The target was a cupin type-2 domain-containing protein.

Target sequence: MVKNLFSAIPAKLEQEAFNSLLEHNAVKIERIVSEGHTSPESGWYDQDLHEWVLIIQGEGHLEFEDGRIEKMKAGDHLNIPARVKHKVCWTDPNQKTIWLAVFYQD

Starting nanobody binder, numbered sequentially: EVQLVESGGGLVQPGGSLRLSCAASDYPVSLYTNGWYRQAPGKGREFVAAIRASGSTNYADSVKGRFTISRDNSKNTVYLQMNSLRAEDTAVYYCAARTYTRSNKEYWGQGTQVTVSS

Structure prediction before any mutation:
């Protein structure tokens, strides 16, 4: 059955929304929806899986432990290797930002 | 829906062994950090052991050298081999699965009782 990434998005988001789209032994695909949400001020994501992330709509900024900030808008994508510490430091509070994340193993 | 079902608990004498199983459904154990936690009567839930998606493991100091966590991806099952059991190992043992990603998903089983007593 065909599904649509723009459907079934709550009008009000107290926190980012996450929906698993696919899980297999070596890959997970997830939709993430943000609207002004950011990671906690302290702490970093430190994942065992590689993450390829794409912004379908909106804008979001990723911060890395070395201080690098990657500003991403619709159509932009980035691969974050496993164990590379990062967090979300800003998402546009004036629109829904839709991220597509692909987590994969070696 | 994600479900975790523990089994293998029971009554065992000090010095004995048990193997706990955690059968997972609707998620592949290979993509998650899977772990065991325990809760003794009147105490908080404490960490026992974990196996990460990468296969690396870590243990609470109180169980190192006695307990071994493992998984079988083909059976989608996580195990805890418990050797040299002591009275203080008596607890309800829970399996859990976590992503440790931005979504921070966390799933728990309902627990299996382990009682170490003569």

All structures, and all verdicts on whether a change helped, hurt or maintained binding, were computed rather than measured.

## Candidate 1

The binder's Tyr27 to Lys was paired with Thr101 to Tyr. Tyr27 had grazed target Glu23, while Thr101 rested against target Gln47 and Phe103. The candidate scored below the starting design, which remained the reference, the best design so far.

Lys27 formed a salt bridge with Glu23, and Tyr101 reached target Leu49. However, binder Leu31 and Tyr32 stopped packing against Leu49 and Glu23, respectively, perhaps outweighing those gains.

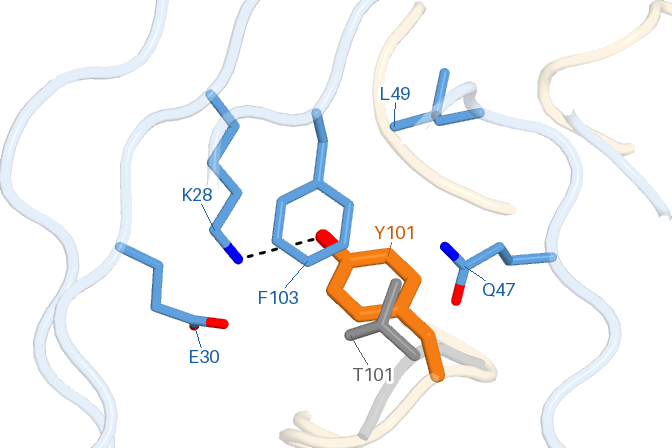
Thr101 to Tyr, with the old side chain gray, the new one orange and target residues, including Gln47, Leu49 and Phe103, blue. Only one of the repeated predictions is pictured each time, with dashes for its possible hydrogen bonds; only those that persist from model to model count as bonds in the text.

## Candidate 2

Thr101 to Ser trimmed the same side chain, and Asn104 to Glu changed one without a steady partner. By the model, this candidate was less likely to bind. Ser101 kept target Phe103 but lost Gln47, and Glu104 only brushed target Tyr45. Threonine's methyl group may have supplied useful packing.

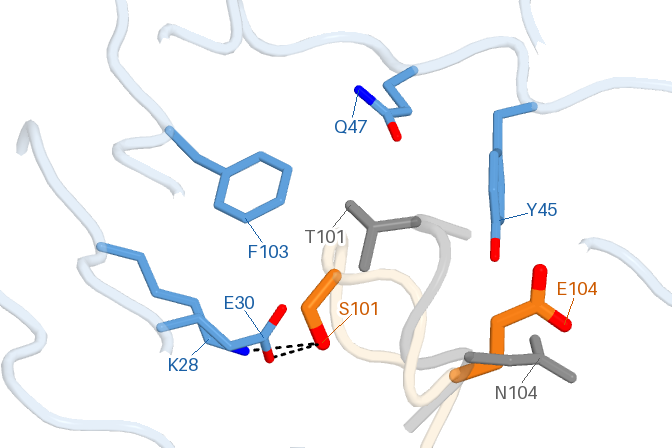
Thr101 to Ser and Asn104 to Glu near target Tyr45, Gln47 and Phe103.

## Candidate 3

Ser54 to Asn accompanied Arg102 to Trp. Ser54 had skimmed target Asp48; Arg102 had formed a salt bridge with target Glu16 and nestled among Phe18, Ile32, Tyr45, Val88 and Trp99. A much weaker binder was expected.

No reliable binding arrangement emerged. Arginine's flexible stem and charged tip plausibly suited this greasy pocket with an acidic neighbour better than a rigid ring, though neither substitution was isolated.

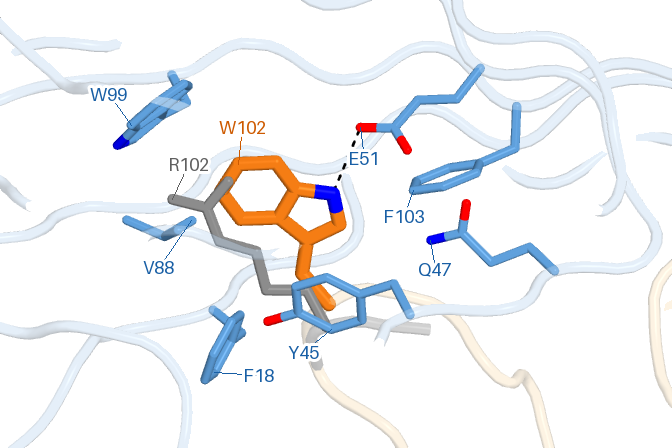
Arg102 to Trp among target Phe18, Tyr45, Val88 and Trp99.

## Candidate 4

Leu31 to Ser came with Lys105 to Trp. Leu31 had packed against target residues 25–28, Leu49 and Gln105, whereas Lys105 hardly met target Phe18. The candidate scored far below the reference and could not be placed confidently. Small, polar serine may have left a hydrophobic patch uncovered.

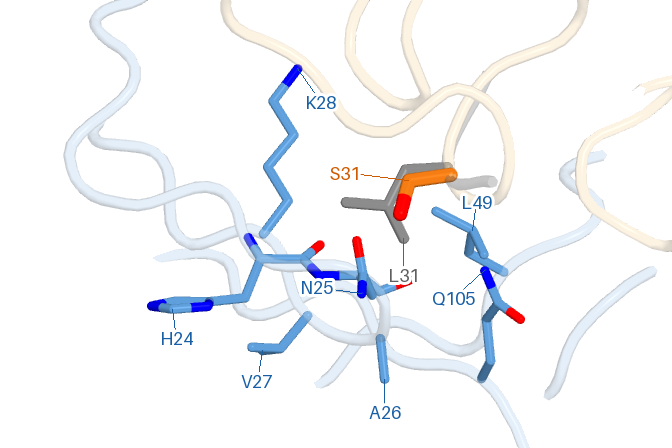
Leu31 to Ser, overlaid on the reference pose, near target Val27 and Leu49.

## Candidate 5

Pro28 to Thr, Leu31 to Met and Asn104 to Glu were combined. Pro28 had lain against target Glu23, His24 and Asn25, Leu31 covered the adjacent patch, and Asn104 lacked a partner. The result was expected to be a stronger binder and became the reference.

Thr28 hydrogen-bonded to Glu23 through its side chain and backbone, whereas proline cannot donate hydrogen bonds. Met31 reached target Phe103, Glu104 grazed target Tyr45, and binder Ser54 gained hydrogen bonds to target Asp48. These additions probably helped, but no single substitution could be credited.

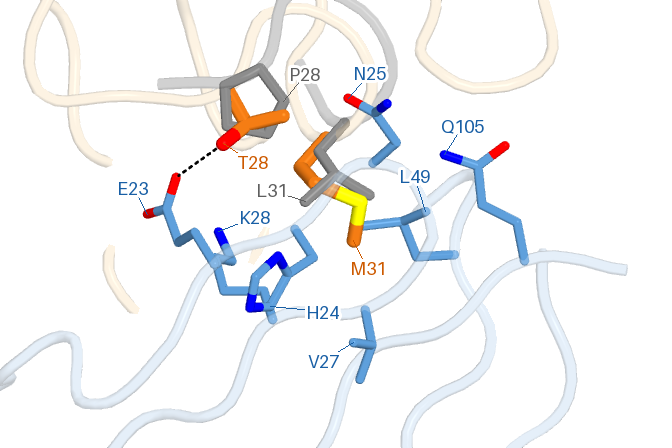
Leu31 to Met and Pro28 to Thr beside target Glu23, Asn25 and Leu49.

## Candidate 6

Thr28 to Ile removed a hydroxyl bonded to target Glu23, and Ser103 to Gly removed a side chain touching target Phe18. The pair scored below the reference. Ile28 kept only the backbone hydrogen bond, Gly103 made little contact, and binder Met31 lost target Lys28 and Phe103, suggesting that both loops had loosened.

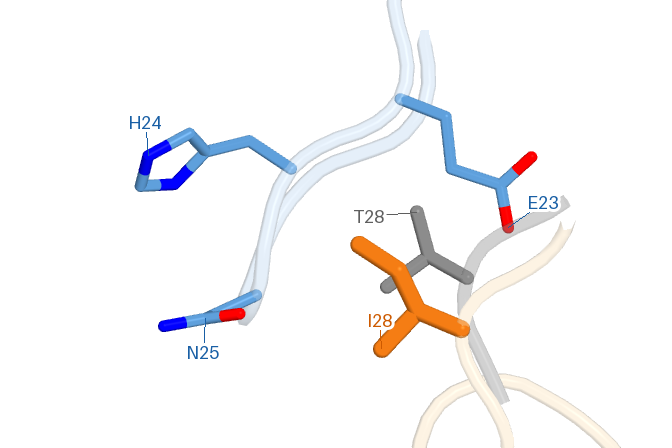
Thr28 to Ile beside target Glu23, His24 and Asn25.

## Candidate 7

Tyr100 to Glu replaced a ring lightly touching target Asp46 and Gln47. The candidate scored about level with the reference and was not kept. Glu100 packed against target Asp48 and Leu49 and hydrogen-bonded to Asp48's backbone, but repulsion between the two acids may have cancelled the benefit.

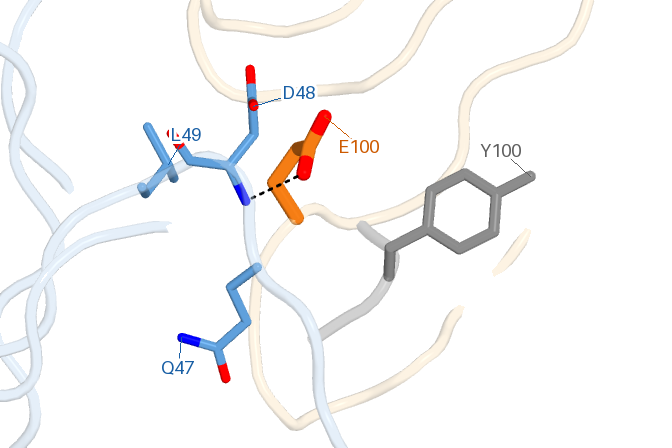
Tyr100 to Glu near target Asp48 and Leu49, with the old binder overlaid on the new pose.

## Candidate 8

Ser103 to Ile enlarged the residue lying against target Phe18. This alone made the design far less likely to bind, by the model. No dependable complex was found, possibly because the site could not accommodate a bulky, branched side chain.

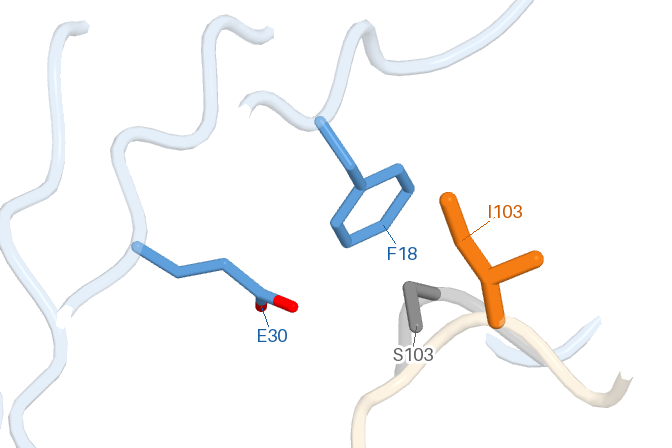
Ser103 to Ile beside target Phe18 and Glu30.

## Candidate 9

Tyr32 to Asp replaced a hydrogen-bond partner of target Glu23, and Arg102 to Pro replaced the pocket arginine, by now also bonded to target Ser34. The candidate scored far below the reference, with its placement uncertain. Aspartate could have repelled Glu23, while proline lacked arginine's reach and charge.

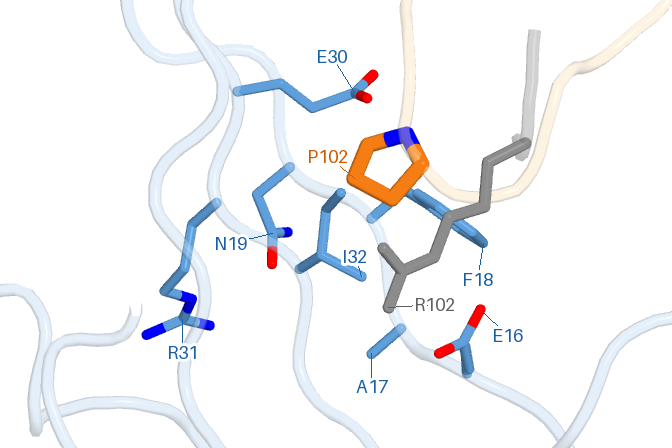
Arg102 to Pro, overlaid on the reference pose, near target Glu16, Phe18 and Ile32.

## Candidate 10

Arg102 to Trp and Ser103 to Arg altered neighbours that both leaned on target Phe18. Predicted binding was much weaker, and no convincing pose appeared. An arginine one position along apparently could not stand in for the original, and may itself have caused crowding.

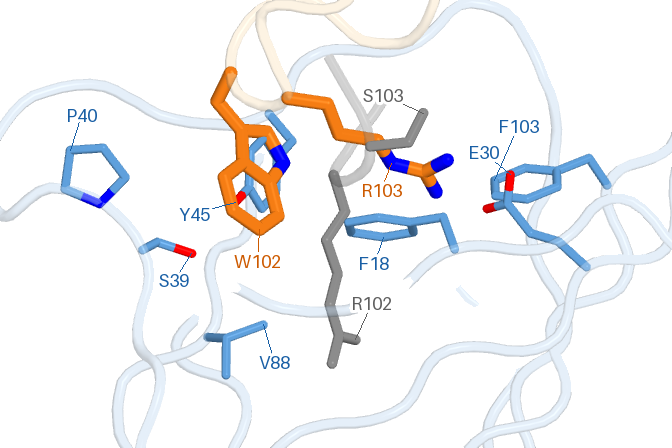
Arg102 to Trp and Ser103 to Arg, overlaid on the reference pose, near target Phe18, Glu30 and Tyr45.

## Candidate 11

Tyr32 to Ser, Arg52 to Lys and Ser54 to His came together. Tyr32 had engaged target Glu23, while Arg52 and Ser54 held target Asp48 through a salt bridge and hydrogen bonds. The trio scored far below the reference.

Ser32 no longer reached Glu23, and Lys52 and His54 merely rested against Asp48. Losing polar bonds at two sites was the likely cost.

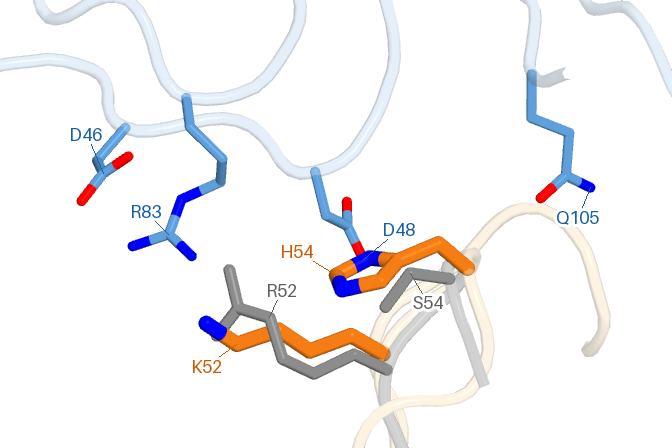
Arg52 to Lys and Ser54 to His around target Asp48 and Arg83.

## Candidate 12

Ser30 to Tyr, Tyr32 to Trp and Arg102 to Ile were combined. Ser30 had hydrogen-bonded to target Asn25 and Gln105, Tyr32 to target Glu23, and Arg102 filled the pocket. The model rated binding far less likely and offered no trustworthy structure. Larger rings and the lost charge were both plausible causes.

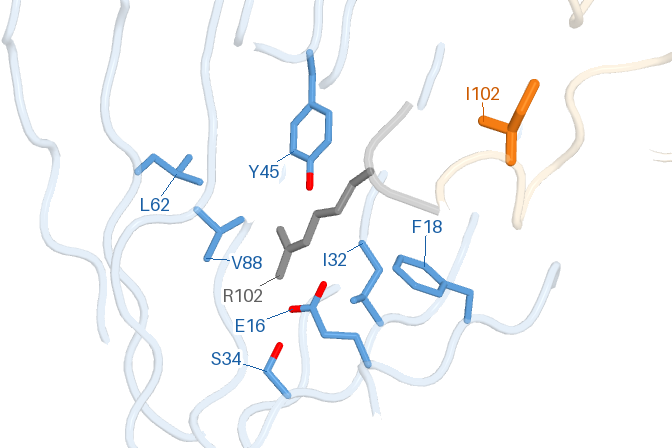
Arg102 to Ile, overlaid on the reference pose, among target Glu16, Phe18 and Tyr45.

## Candidate 13

Ser30 to Tyr, Ser103 to Tyr and Glu104 to Val changed residues beside target Asn25, Phe18 and Tyr45, respectively. This was expected to be a far weaker binder. Its contacts were uncertain, but rings in place of two small serines may have crowded the interface.

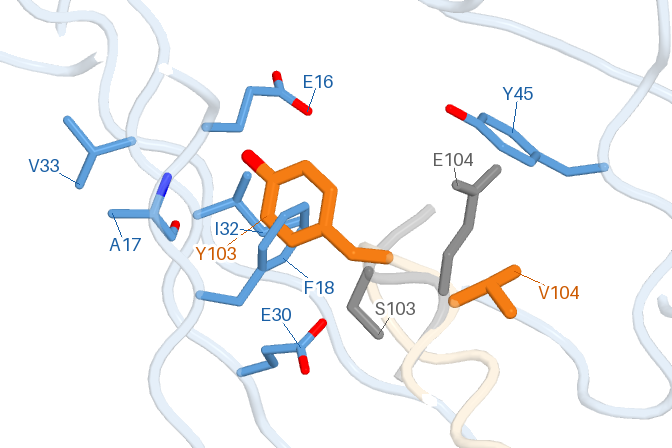
Ser103 to Tyr and Glu104 to Val, overlaid on the reference pose, near target Phe18 and Tyr45.

## Candidate 14

Thr99 to Ser removed a methyl group from a residue grazing target Lys28. The candidate scored above the reference and replaced it. Ser99 touched Lys28 just as lightly, so the contacts did not explain the gain.

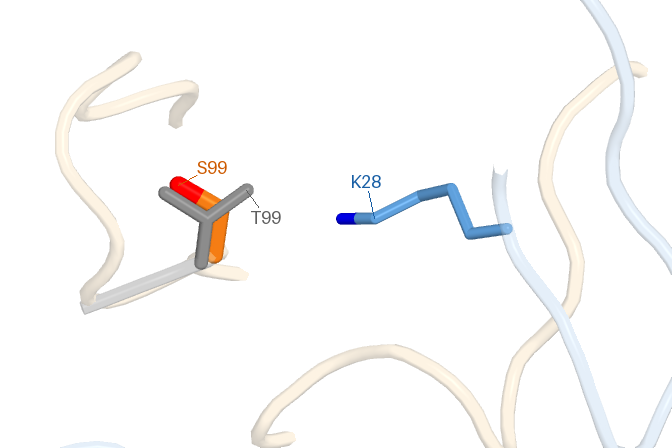
Thr99 to Ser beside target Lys28.

## Candidate 15

Thr101 to Ser, now alone, altered the packing against target Gln47 and Phe103. A weaker binder was predicted. Ser101 gained a hydrogen bond to target Glu30 but lost Gln47. Binder Arg52 also lost its salt bridge, and Arg102 its contacts with target Ser34 and Trp99, suggesting that threonine helped seat the surrounding interface.

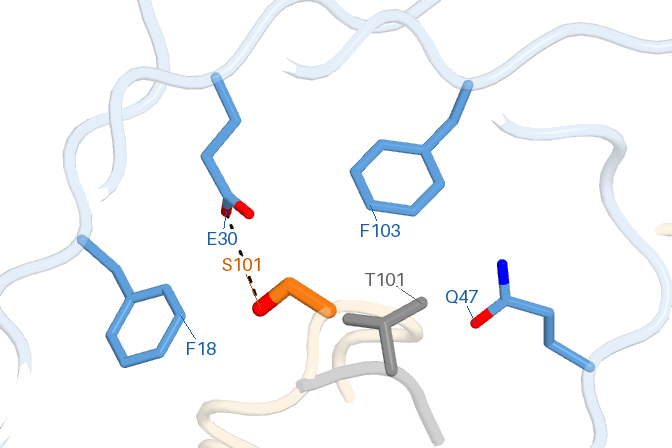
Thr101 to Ser near target Glu30, Gln47 and Phe103.

## Candidate 16

Thr101 to Phe put a ring at that same site. It scored far below the reference. Phe101 exchanged target Gln47 for Lys28 and Leu49, and binder Thr28 lost target Asn25. With serine and both aromatic replacements faring poorly, threonine's size seemed the best fit.

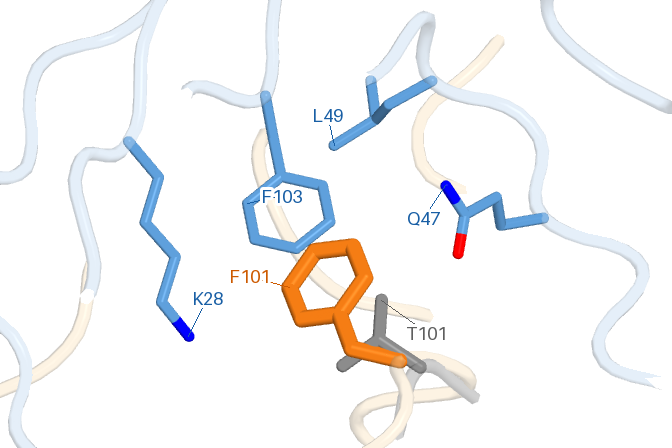
Thr101 to Phe among target Lys28, Gln47, Leu49 and Phe103.

## Candidate 17

Tyr100 to Glu was paired with Lys105 to Glu. The old residues had only brushed target Gln47 and Glu30, respectively. By the model, this candidate was more likely to bind, and it became the reference.

Glu100 again bonded to target Asp48's backbone, and Glu105 formed a salt bridge with target Lys28, although binder Arg52 and Arg102 lost their bridges to target Asp48 and Glu16. Since Glu100 alone had made little difference in an earlier reference, the charge reversal near Lys28 probably mattered, alone or in combination.

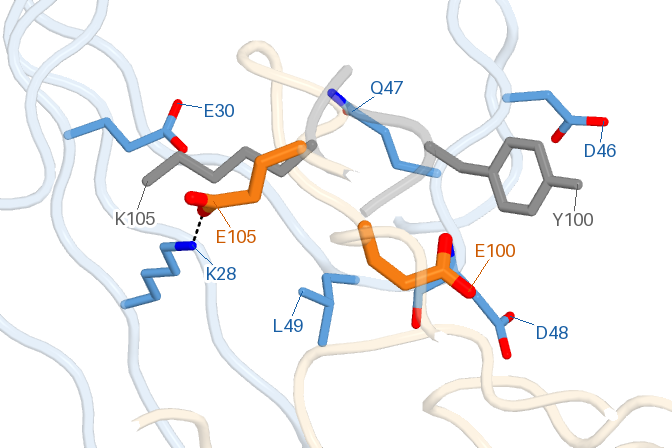
Tyr100 to Glu and Lys105 to Glu near target Lys28 and Asp48, with the old binder overlaid on the new pose.

## Candidate 18

Tyr32 to Glu accompanied Ser103 to Thr. Tyr32 had hydrogen-bonded to target Glu23 and Lys28; Ser103 had touched target Phe18 and bonded to Glu30. Expected binding was far weaker, with no reliable pose. Repulsion from Glu23 or crowding by threonine's branch could have been responsible.

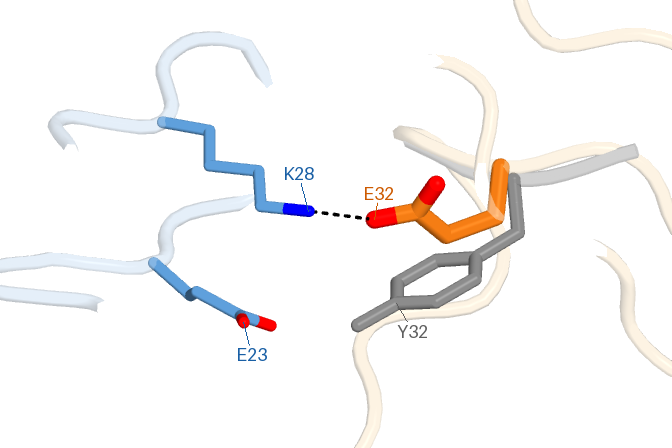
Tyr32 to Glu beside target Glu23 and Lys28.

## What the predictions favored

Candidate 17 was the best overall, scoring far above the start with a confidently predicted interface. It carried Pro28 to Thr, Leu31 to Met, Thr99 to Ser, Tyr100 to Glu, Asn104 to Glu and Lys105 to Glu.

Final sequence: EVQLVESGGGLVQPGGSLRLSCAASDYTVSMYTNGWYRQAPGKGREFVAAIRASGSTNYADSVKGRFTISRDNSKNTVYLQMNSLRAEDTAVYYCAARSETRSEEEYWGQGTQVTVSS

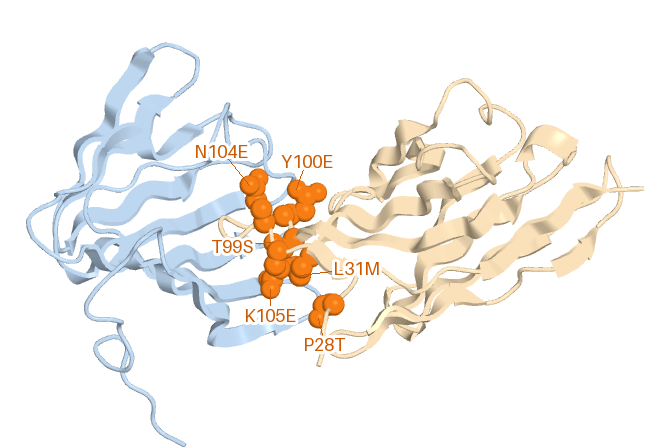
The final complex, with the target pale blue, the binder pale orange and substituted side chains as orange spheres.

In the binder's first recognition loop, CDR1, the predictions favored hydrogen-bonding residues at 28, 30 and 32 facing target Glu23 and Asn25, and a flexible hydrophobic side chain at 31. In CDR2, they favored keeping Arg52 and Ser54 against target Asp48.

In CDR3, they favored serine at 99 and 103, threonine at 101, and an acid at 105 facing target Lys28. Arg102 appeared central, filling the aromatic pocket and finally pairing with target Glu51.

The clearest changes to avoid were resizing binder Thr101 and enlarging Ser103. Replacing binder Ser30, Tyr32 or Arg102 also always scored poorly, though each was tested only alongside other substitutions.